# A helical minibinder against a Sphingobacterium iron-transport protein

A tyrosine stood at the centre of the binding site, projecting from a target helix between a glutamate and a patch of hydrophobic side chains. The target was the iron complex transport system substrate-binding protein from Sphingobacterium, or possibly one domain of it, and its partner was a 71-residue minibinder. All structures and changes in binding described here were computed predictions, not experimental observations.

Target sequence: MEEFNFYTNLYKEKLQNAPHEAEYLDEEINILIHKLKFIPQEQRPTVLIVEQRSGFEPIYNDQLLDSVQIAGGSLLQEKFDNPSTLLIVQDNERLYGELSVLLEDDLLARTNAVLANQVYIIQKNDLGLNKEDFLEDVEICAEILQPKYFIYGHQGKDWVKFDLA

Starting binder: MESREERIERAINKFLQRVRFLLQFMAQRFEAAYREGDKEEMEYLLEVAEEQLEEILDEFLAELEEIRENN

Folding the sequences together gives this model.
């Protein structure tokens, strides 16, 4: 069953315009899909992605949906959905002093993600916004969501784990 | 009703939390920059750390002054 509409359309577009790029994208994405195909749904983290620039409001789009799902997670849309993992897209350097806002938002503070200290800062501020970065977005998510299977070298540069304790 | 001592303790804990957050991020970003040999990024991170620490400190001191004035 075809589950990845954004990825499929991106692949088709690249196949017409840049077939070598399409082949590389297909090879890399299918490595992730293949490695993760036997992970049951209950072992796929539920993920909420919020932005600093909007005051930690959720973001959701087809690119993010496919990026997270291919990376072995399940993307949520709302704060009340109780994610097991929280990703915070950084806009600027003031974030380091602003993270206490998470503790003041009762909906976010009571999530399994915050209580289990599964909070990550995404330093790539255009996560999910540039289709040419799709593979990079998937790799970032995979390192965070399925760290036993994937190391691409994005940690520290494109994301950091935030320790609330 | 929260006492003056309780408000001061909360302000101190907030300040310490913000500094700890800053140090966690700077340590991870600096290590990544060092691994890549990115001298420009390392210099930038030192500037950011100083700027953010000054802002955190200034806001803490302003909070303490507000507590003093309102007690």

The binder's first helix ran past the tyrosine, Tyr96, and along the target's C-terminal segment, while its second helix met target Glu93 and Arg94. Each candidate was made from the best design so far, called the reference, and compared with it. A mutation was carried forward only if its candidate became the reference.

## R18Q

Binder Arg18, on the first helix, rested against target Gly97 and hydrogen-bonded to its backbone. With glutamine in its place, affinity was predicted to rise, and R18Q entered the reference. Gln18 kept both interactions, so the contacts did not explain the gain. A shorter, neutral side chain may have made the same bond with less loss of freedom.

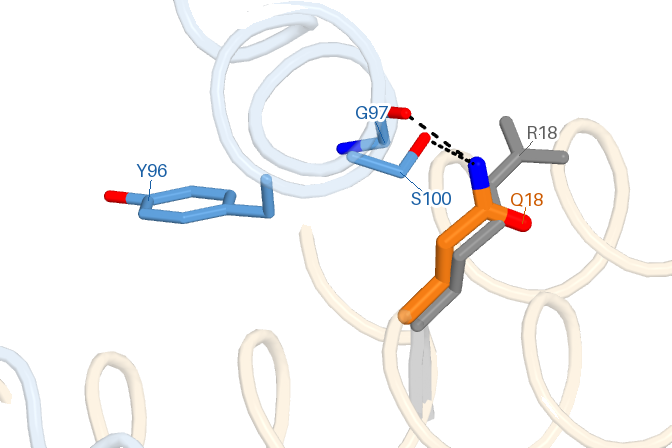
R18Q beside target Tyr96, Gly97 and Ser100, with the old side chain gray, the new one orange and target residues blue. The close-ups each come from a single predicted structure, whose polar contacts are dashed; only those that persist from model to model count as bonds in the text.

## E36D

Binder Glu36, which lay against Lys157 in a target loop, was shortened to aspartate. Predicted binding under E36D was preserved, and the reference stayed as it was. Asp36 maintained the contact and formed a salt bridge with the lysine, suggesting that either acid could serve there.

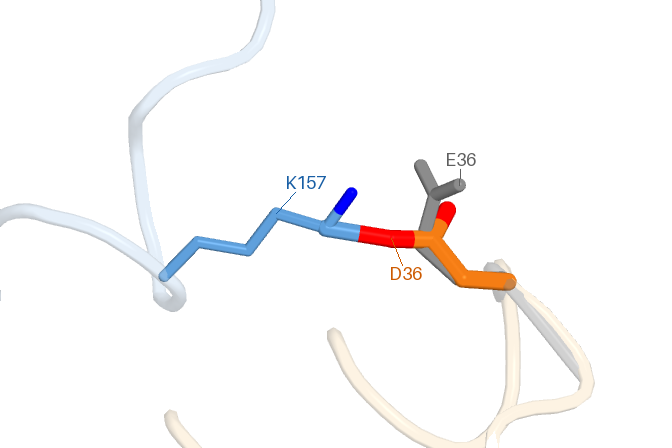
E36D beside target Lys157.

## R29Q

Glutamine replaced binder Arg29, a first-helix residue that formed a salt bridge with target Glu93, hydrogen-bonded to Tyr96 and touched Gln123. The model indicated that R29Q greatly weakened the interface. It could not place the binder reliably, so the new contacts were unknown. Glutamine presumably lacked the charge and reach to engage the glutamate and tyrosine together.

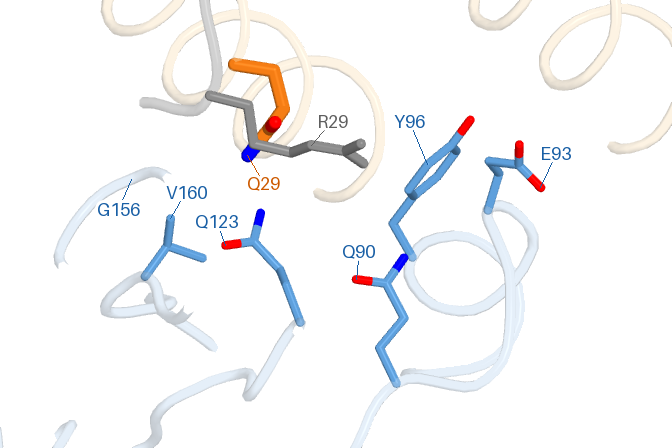
R29Q among target Glu93, Tyr96 and Gln123.

## A32N

Binder Ala32, on the first helix, sat against Gly156 in a target loop and was changed to asparagine. The A32N variant's affinity was estimated to be lower than that of the reference. Asn32 still met the glycine, but binder Gln18, Phe25 and Arg29 lost their packing against target Gly97, Val160 and Gln123, respectively. The larger side chain may have nudged the helix out of position.

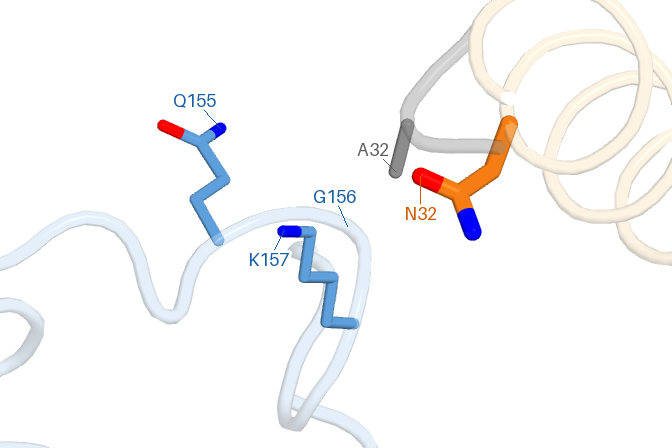
A32N beside target Gln155, Gly156 and Lys157.

## Q24Y

Binder Gln24, on the first helix, lay against target Asp163 and hydrogen-bonded to its backbone. With tyrosine there, affinity was expected to fall. Yet Tyr24 bonded to the backbone of target Lys161 and Asp163 and touched Phe162, Asp163 and Leu164. These broader contacts did not account for the loss, although accommodating the ring may have carried a cost.

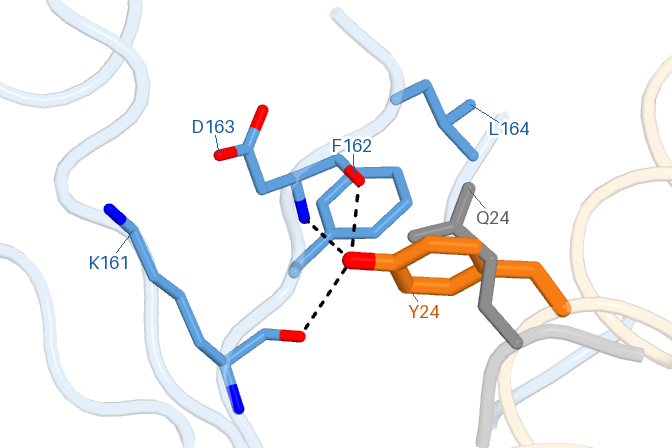
Q24Y alongside target Lys161, Phe162, Asp163 and Leu164.

## L22F

Binder Leu22, a first-helix contact of target Tyr96, became phenylalanine. Modelled binding under L22F was impaired. Phe22 still touched the tyrosine, and binder Gln28 gained a hydrogen bond to target Gln155. However, binder Met26 parted from Tyr96, and binder Phe25 from target Leu99 and Ile121. The altered shape seemed to keep its own contact at its neighbours' expense.

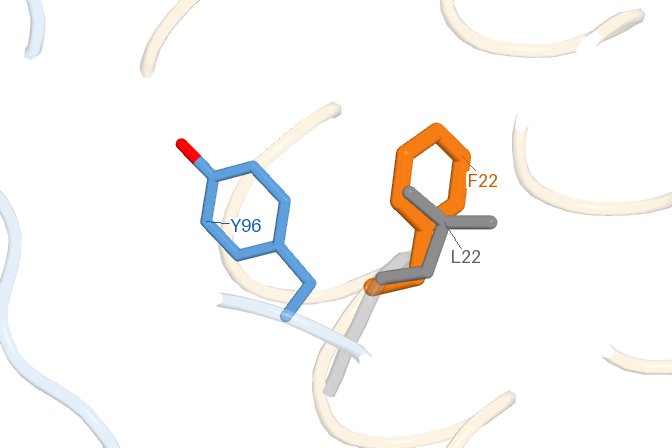
L22F beside target Tyr96.

## V48Y

On the second helix, binder Val48 leaned against target Glu93 and was replaced by tyrosine. According to the model, V48Y severely weakened the interface. No dependable bound arrangement emerged. The much larger side chain plausibly crowded the glutamate, which also served as the partner of binder Arg29 and Tyr44.

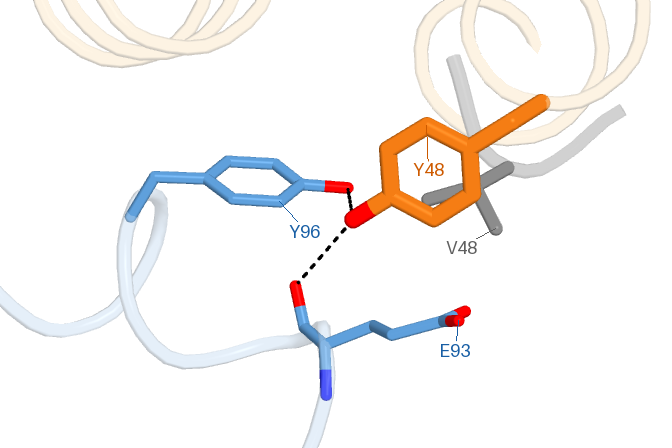
V48Y near target Glu93 and Tyr96.

## Q28W

Tryptophan replaced binder Gln28, which reached from the first helix to touch target Val160 and hydrogen-bond to the backbone of Lys161. The Q28W variant's estimated affinity was far below that of the reference. Its position on the target was uncertain. A bulky indole probably could not reproduce the slender amide's approach to the target strand.

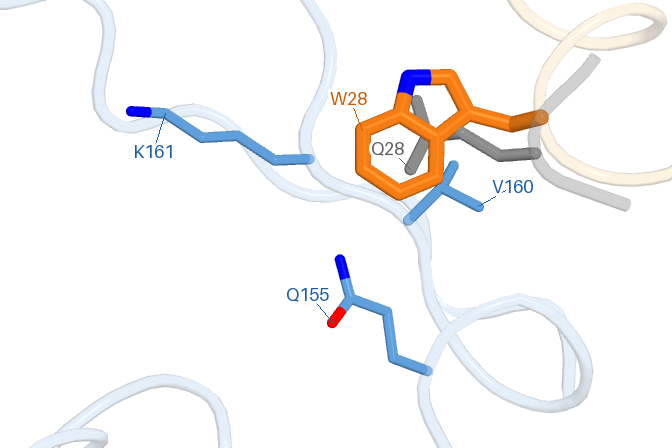
Q28W near target Gln155, Val160 and Lys161.

## A32I

Binder Ala32, the methyl contact with target Gly156, was next changed to isoleucine. For a binder carrying A32I, affinity was predicted to drop. The complex was too uncertain for its contacts to be read. Since polar asparagine and nonpolar isoleucine had both fared worse than alanine, size was a likelier cause than polarity.

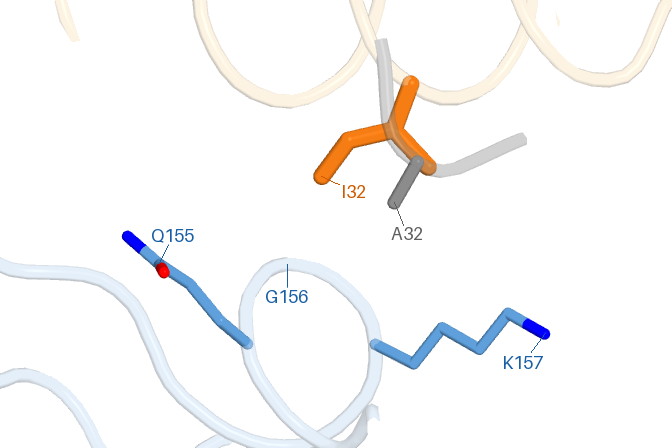
A32I near target Gln155, Gly156 and Lys157.

## L22I

Binder Leu22, lying against target Tyr96, was exchanged for its isomer isoleucine. Computed binding under L22I was poorer. Ile22 retained the tyrosine contact, but binder Gln18 and Ile56 no longer nestled against target Gly97. As with phenylalanine, a change of shape appeared to disturb nearby packing even though the side chain remained hydrophobic.

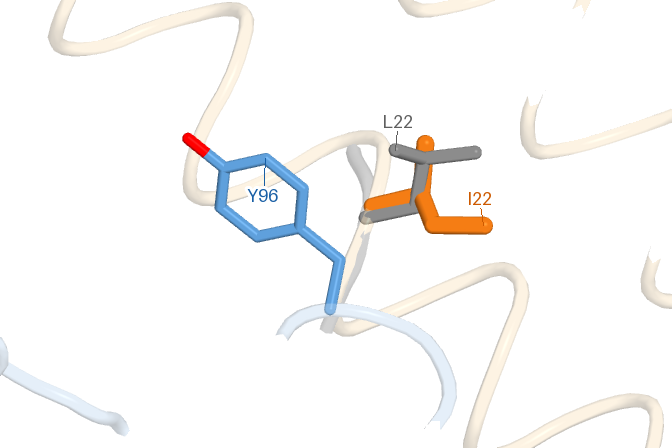
L22I beside target Tyr96.

## R20Y

Binder Arg20, on the first helix, hydrogen-bonded to the backbone of target Asp163 and Ala165 before its mutation to tyrosine. The model suggested that R20Y left the interface about as strong as before, and the reference was retained. Tyr20 kept the bond to Asp163 and rested against Ala165. Packing may have compensated for the lost hydrogen bond, or the target's tail may have contributed little.

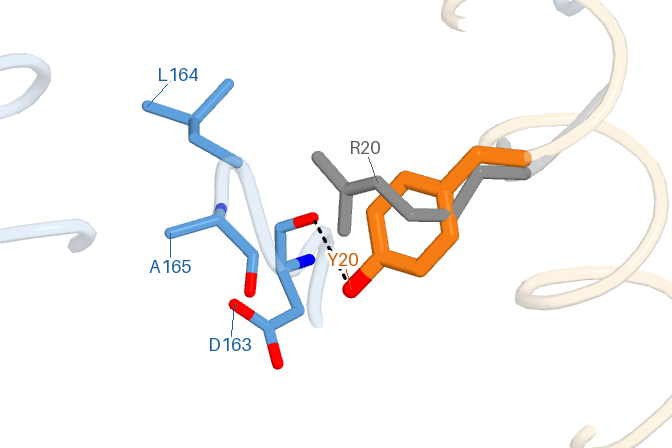
R20Y alongside target Asp163, Leu164 and Ala165.

## R29F

Phenylalanine was tried in place of binder Arg29, the link to target Glu93, Tyr96 and Gln123. The R29F variant's affinity was estimated to be much lower than the reference's. The model settled on no trustworthy placement. Neither an amide nor an aromatic ring had substituted for arginine, which pointed to a need for its long, charged, hydrogen-bonding side chain.

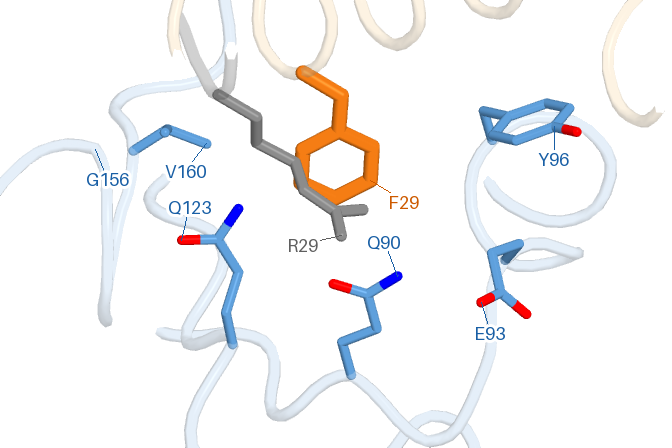
R29F among target Glu93, Tyr96 and Gln123.

## F25M

Binder Phe25 projected from the first helix into the hydrophobic patch formed by target Tyr96, Leu99, Ile121, Val160 and Phe162. With methionine there, affinity was predicted to rise sharply, and the reference became R18Q/F25M. Met25 touched only Tyr96, Val160 and Phe162, so the gain did not reflect wider contact. A slimmer, nonaromatic side chain may have let the helix settle with less strain.

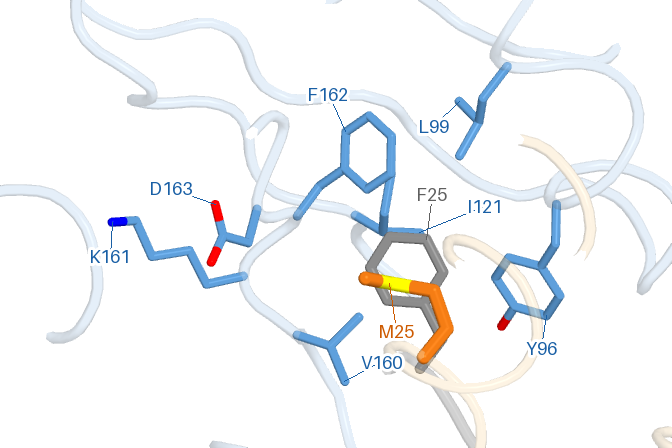
F25M among target Tyr96, Leu99, Ile121, Val160 and Phe162.

## A32N on the R18Q/F25M background

Binder Ala32, still against target Gly156, was again changed to asparagine. Predicted binding under A32N was greatly impaired. Asn32 kept the glycine contact and binder Phe21 gained one with target Leu164, neither of which explained so large a loss. The result was nevertheless consistent with limited room beside the loop.

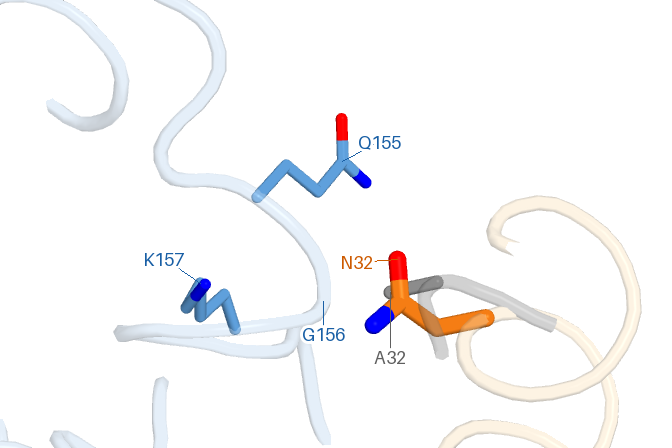
A32N on the R18Q/F25M background, beside target Gln155, Gly156 and Lys157.

## Q24V

Valine replaced binder Gln24, the packing and hydrogen-bonding partner of target Asp163. In the model, Q24V weakened the interface. Val24 only grazed target Lys161 and Asp163, although binder Phe21 gained contact with target Ser100 and binder Gln28 with Lys161. Valine's side chain could not supply the hydrogen bond. Taken with the tyrosine result, this suggested that the position suited a donor of modest bulk.

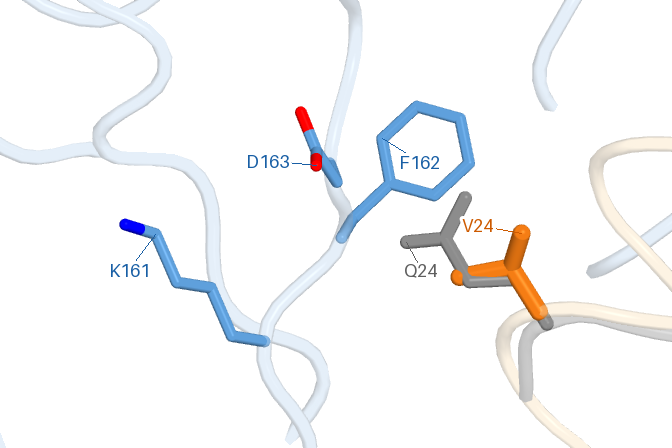
Q24V alongside target Lys161, Phe162 and Asp163.

## Y44S

Binder Tyr44, on the second helix, touched and hydrogen-bonded to target Glu93 before being shortened to serine. The Y44S variant's affinity was estimated to fall below that of the reference. Ser44 made no lasting contact with the target. Binder Gln52 also lost target Arg94, while binder Phe21 gained Ser100. A hydroxyl apparently helped only when the side chain was long enough to deliver it to the glutamate.

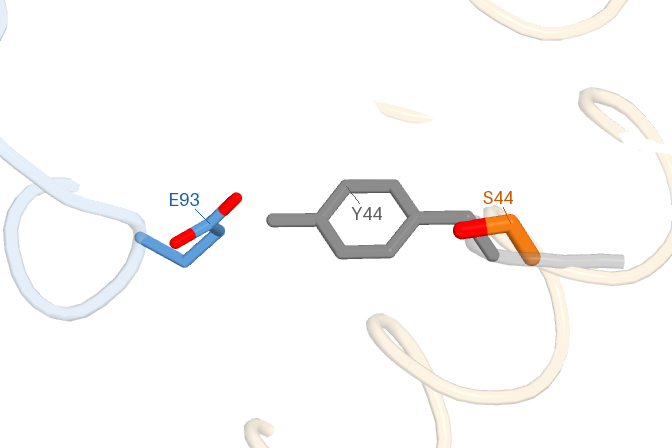
Y44S near target Glu93.

## K14E

Binder Lys14, on the first helix, merely brushed target Ser100. With its charge reversed by mutation to glutamate, affinity was expected to decline. Glu14 lay close to target Glu104, making repulsion between the acids a likely cause. Even a residue with little direct contact seemed able to matter through its charge.

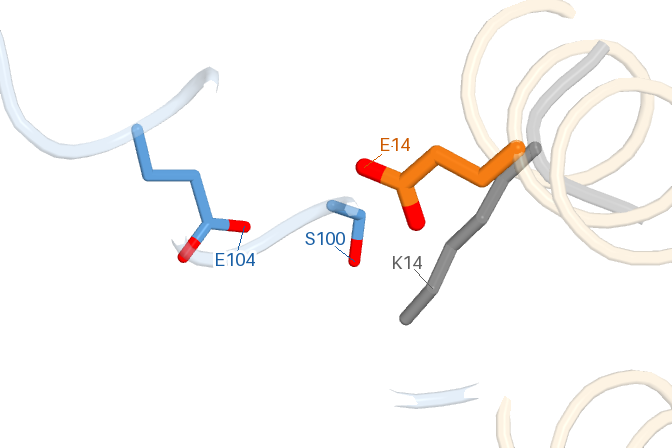
K14E near target Ser100 and Glu104.

## M25L

Binder Met25, in contact with target Tyr96, Val160 and Phe162, was changed to leucine. Modelled binding under M25L was improved, and the mutation was carried forward. Leu25 kept Tyr96 and Phe162 and exchanged Val160 for Ile121. Leucine may have shared methionine's advantage over the aromatic ring while offering a branched, less flexible shape that better fitted the patch.

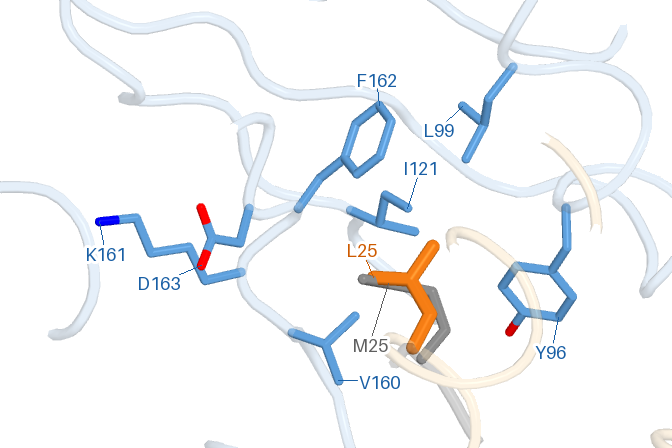
M25L among target Tyr96, Ile121, Val160 and Phe162.

## The resulting design: R18Q/F25L

The best design was R18Q/F25L, with position 25 having passed through methionine. It was predicted to bind far better than the starting binder, and its interface was modelled with confidence.

Final binder: MESREERIERAINKFLQQVRFLLQLMAQRFEAAYREGDKEEMEYLLEVAEEQLEEILDEFLAELEEIRENN

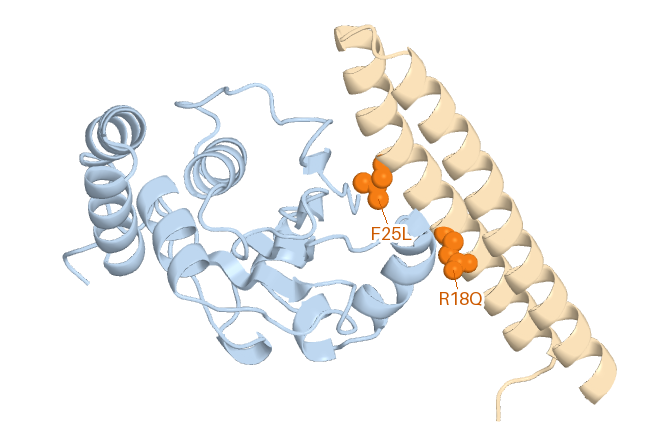
The whole final complex, with the target pale blue, the binder pale orange and the side chains changed by R18Q/F25L as orange spheres.

## What the predictions favored

At the hydrophobic centre, the predictions favored fit over bulk. Binder position 25 did best with leucine against target Tyr96, Ile121 and Phe162, followed by methionine and then phenylalanine. Position 22 preferred leucine to isoleucine or phenylalanine beside Tyr96. Binder Phe21 and Met26 completed this surface but were never varied.

Around that centre, they favored polar side chains of suitable reach. Binder Arg29 linked target Glu93 to Tyr96, and binder Tyr44 also engaged the glutamate. Glutamines at binder positions 18, 24 and 28 bonded to the target backbone at Gly97, Asp163 and Lys161, respectively. There was more latitude at position 20, which accepted arginine or tyrosine, and at position 36, which accepted either acid.

The changes to avoid, by these predictions, were replacing binder Arg29, shortening Tyr44, enlarging Ala32 or Val48, putting large rings at positions 24 or 28, removing the hydrogen-bonding group at position 24, and placing an acid at position 14 near target Glu104.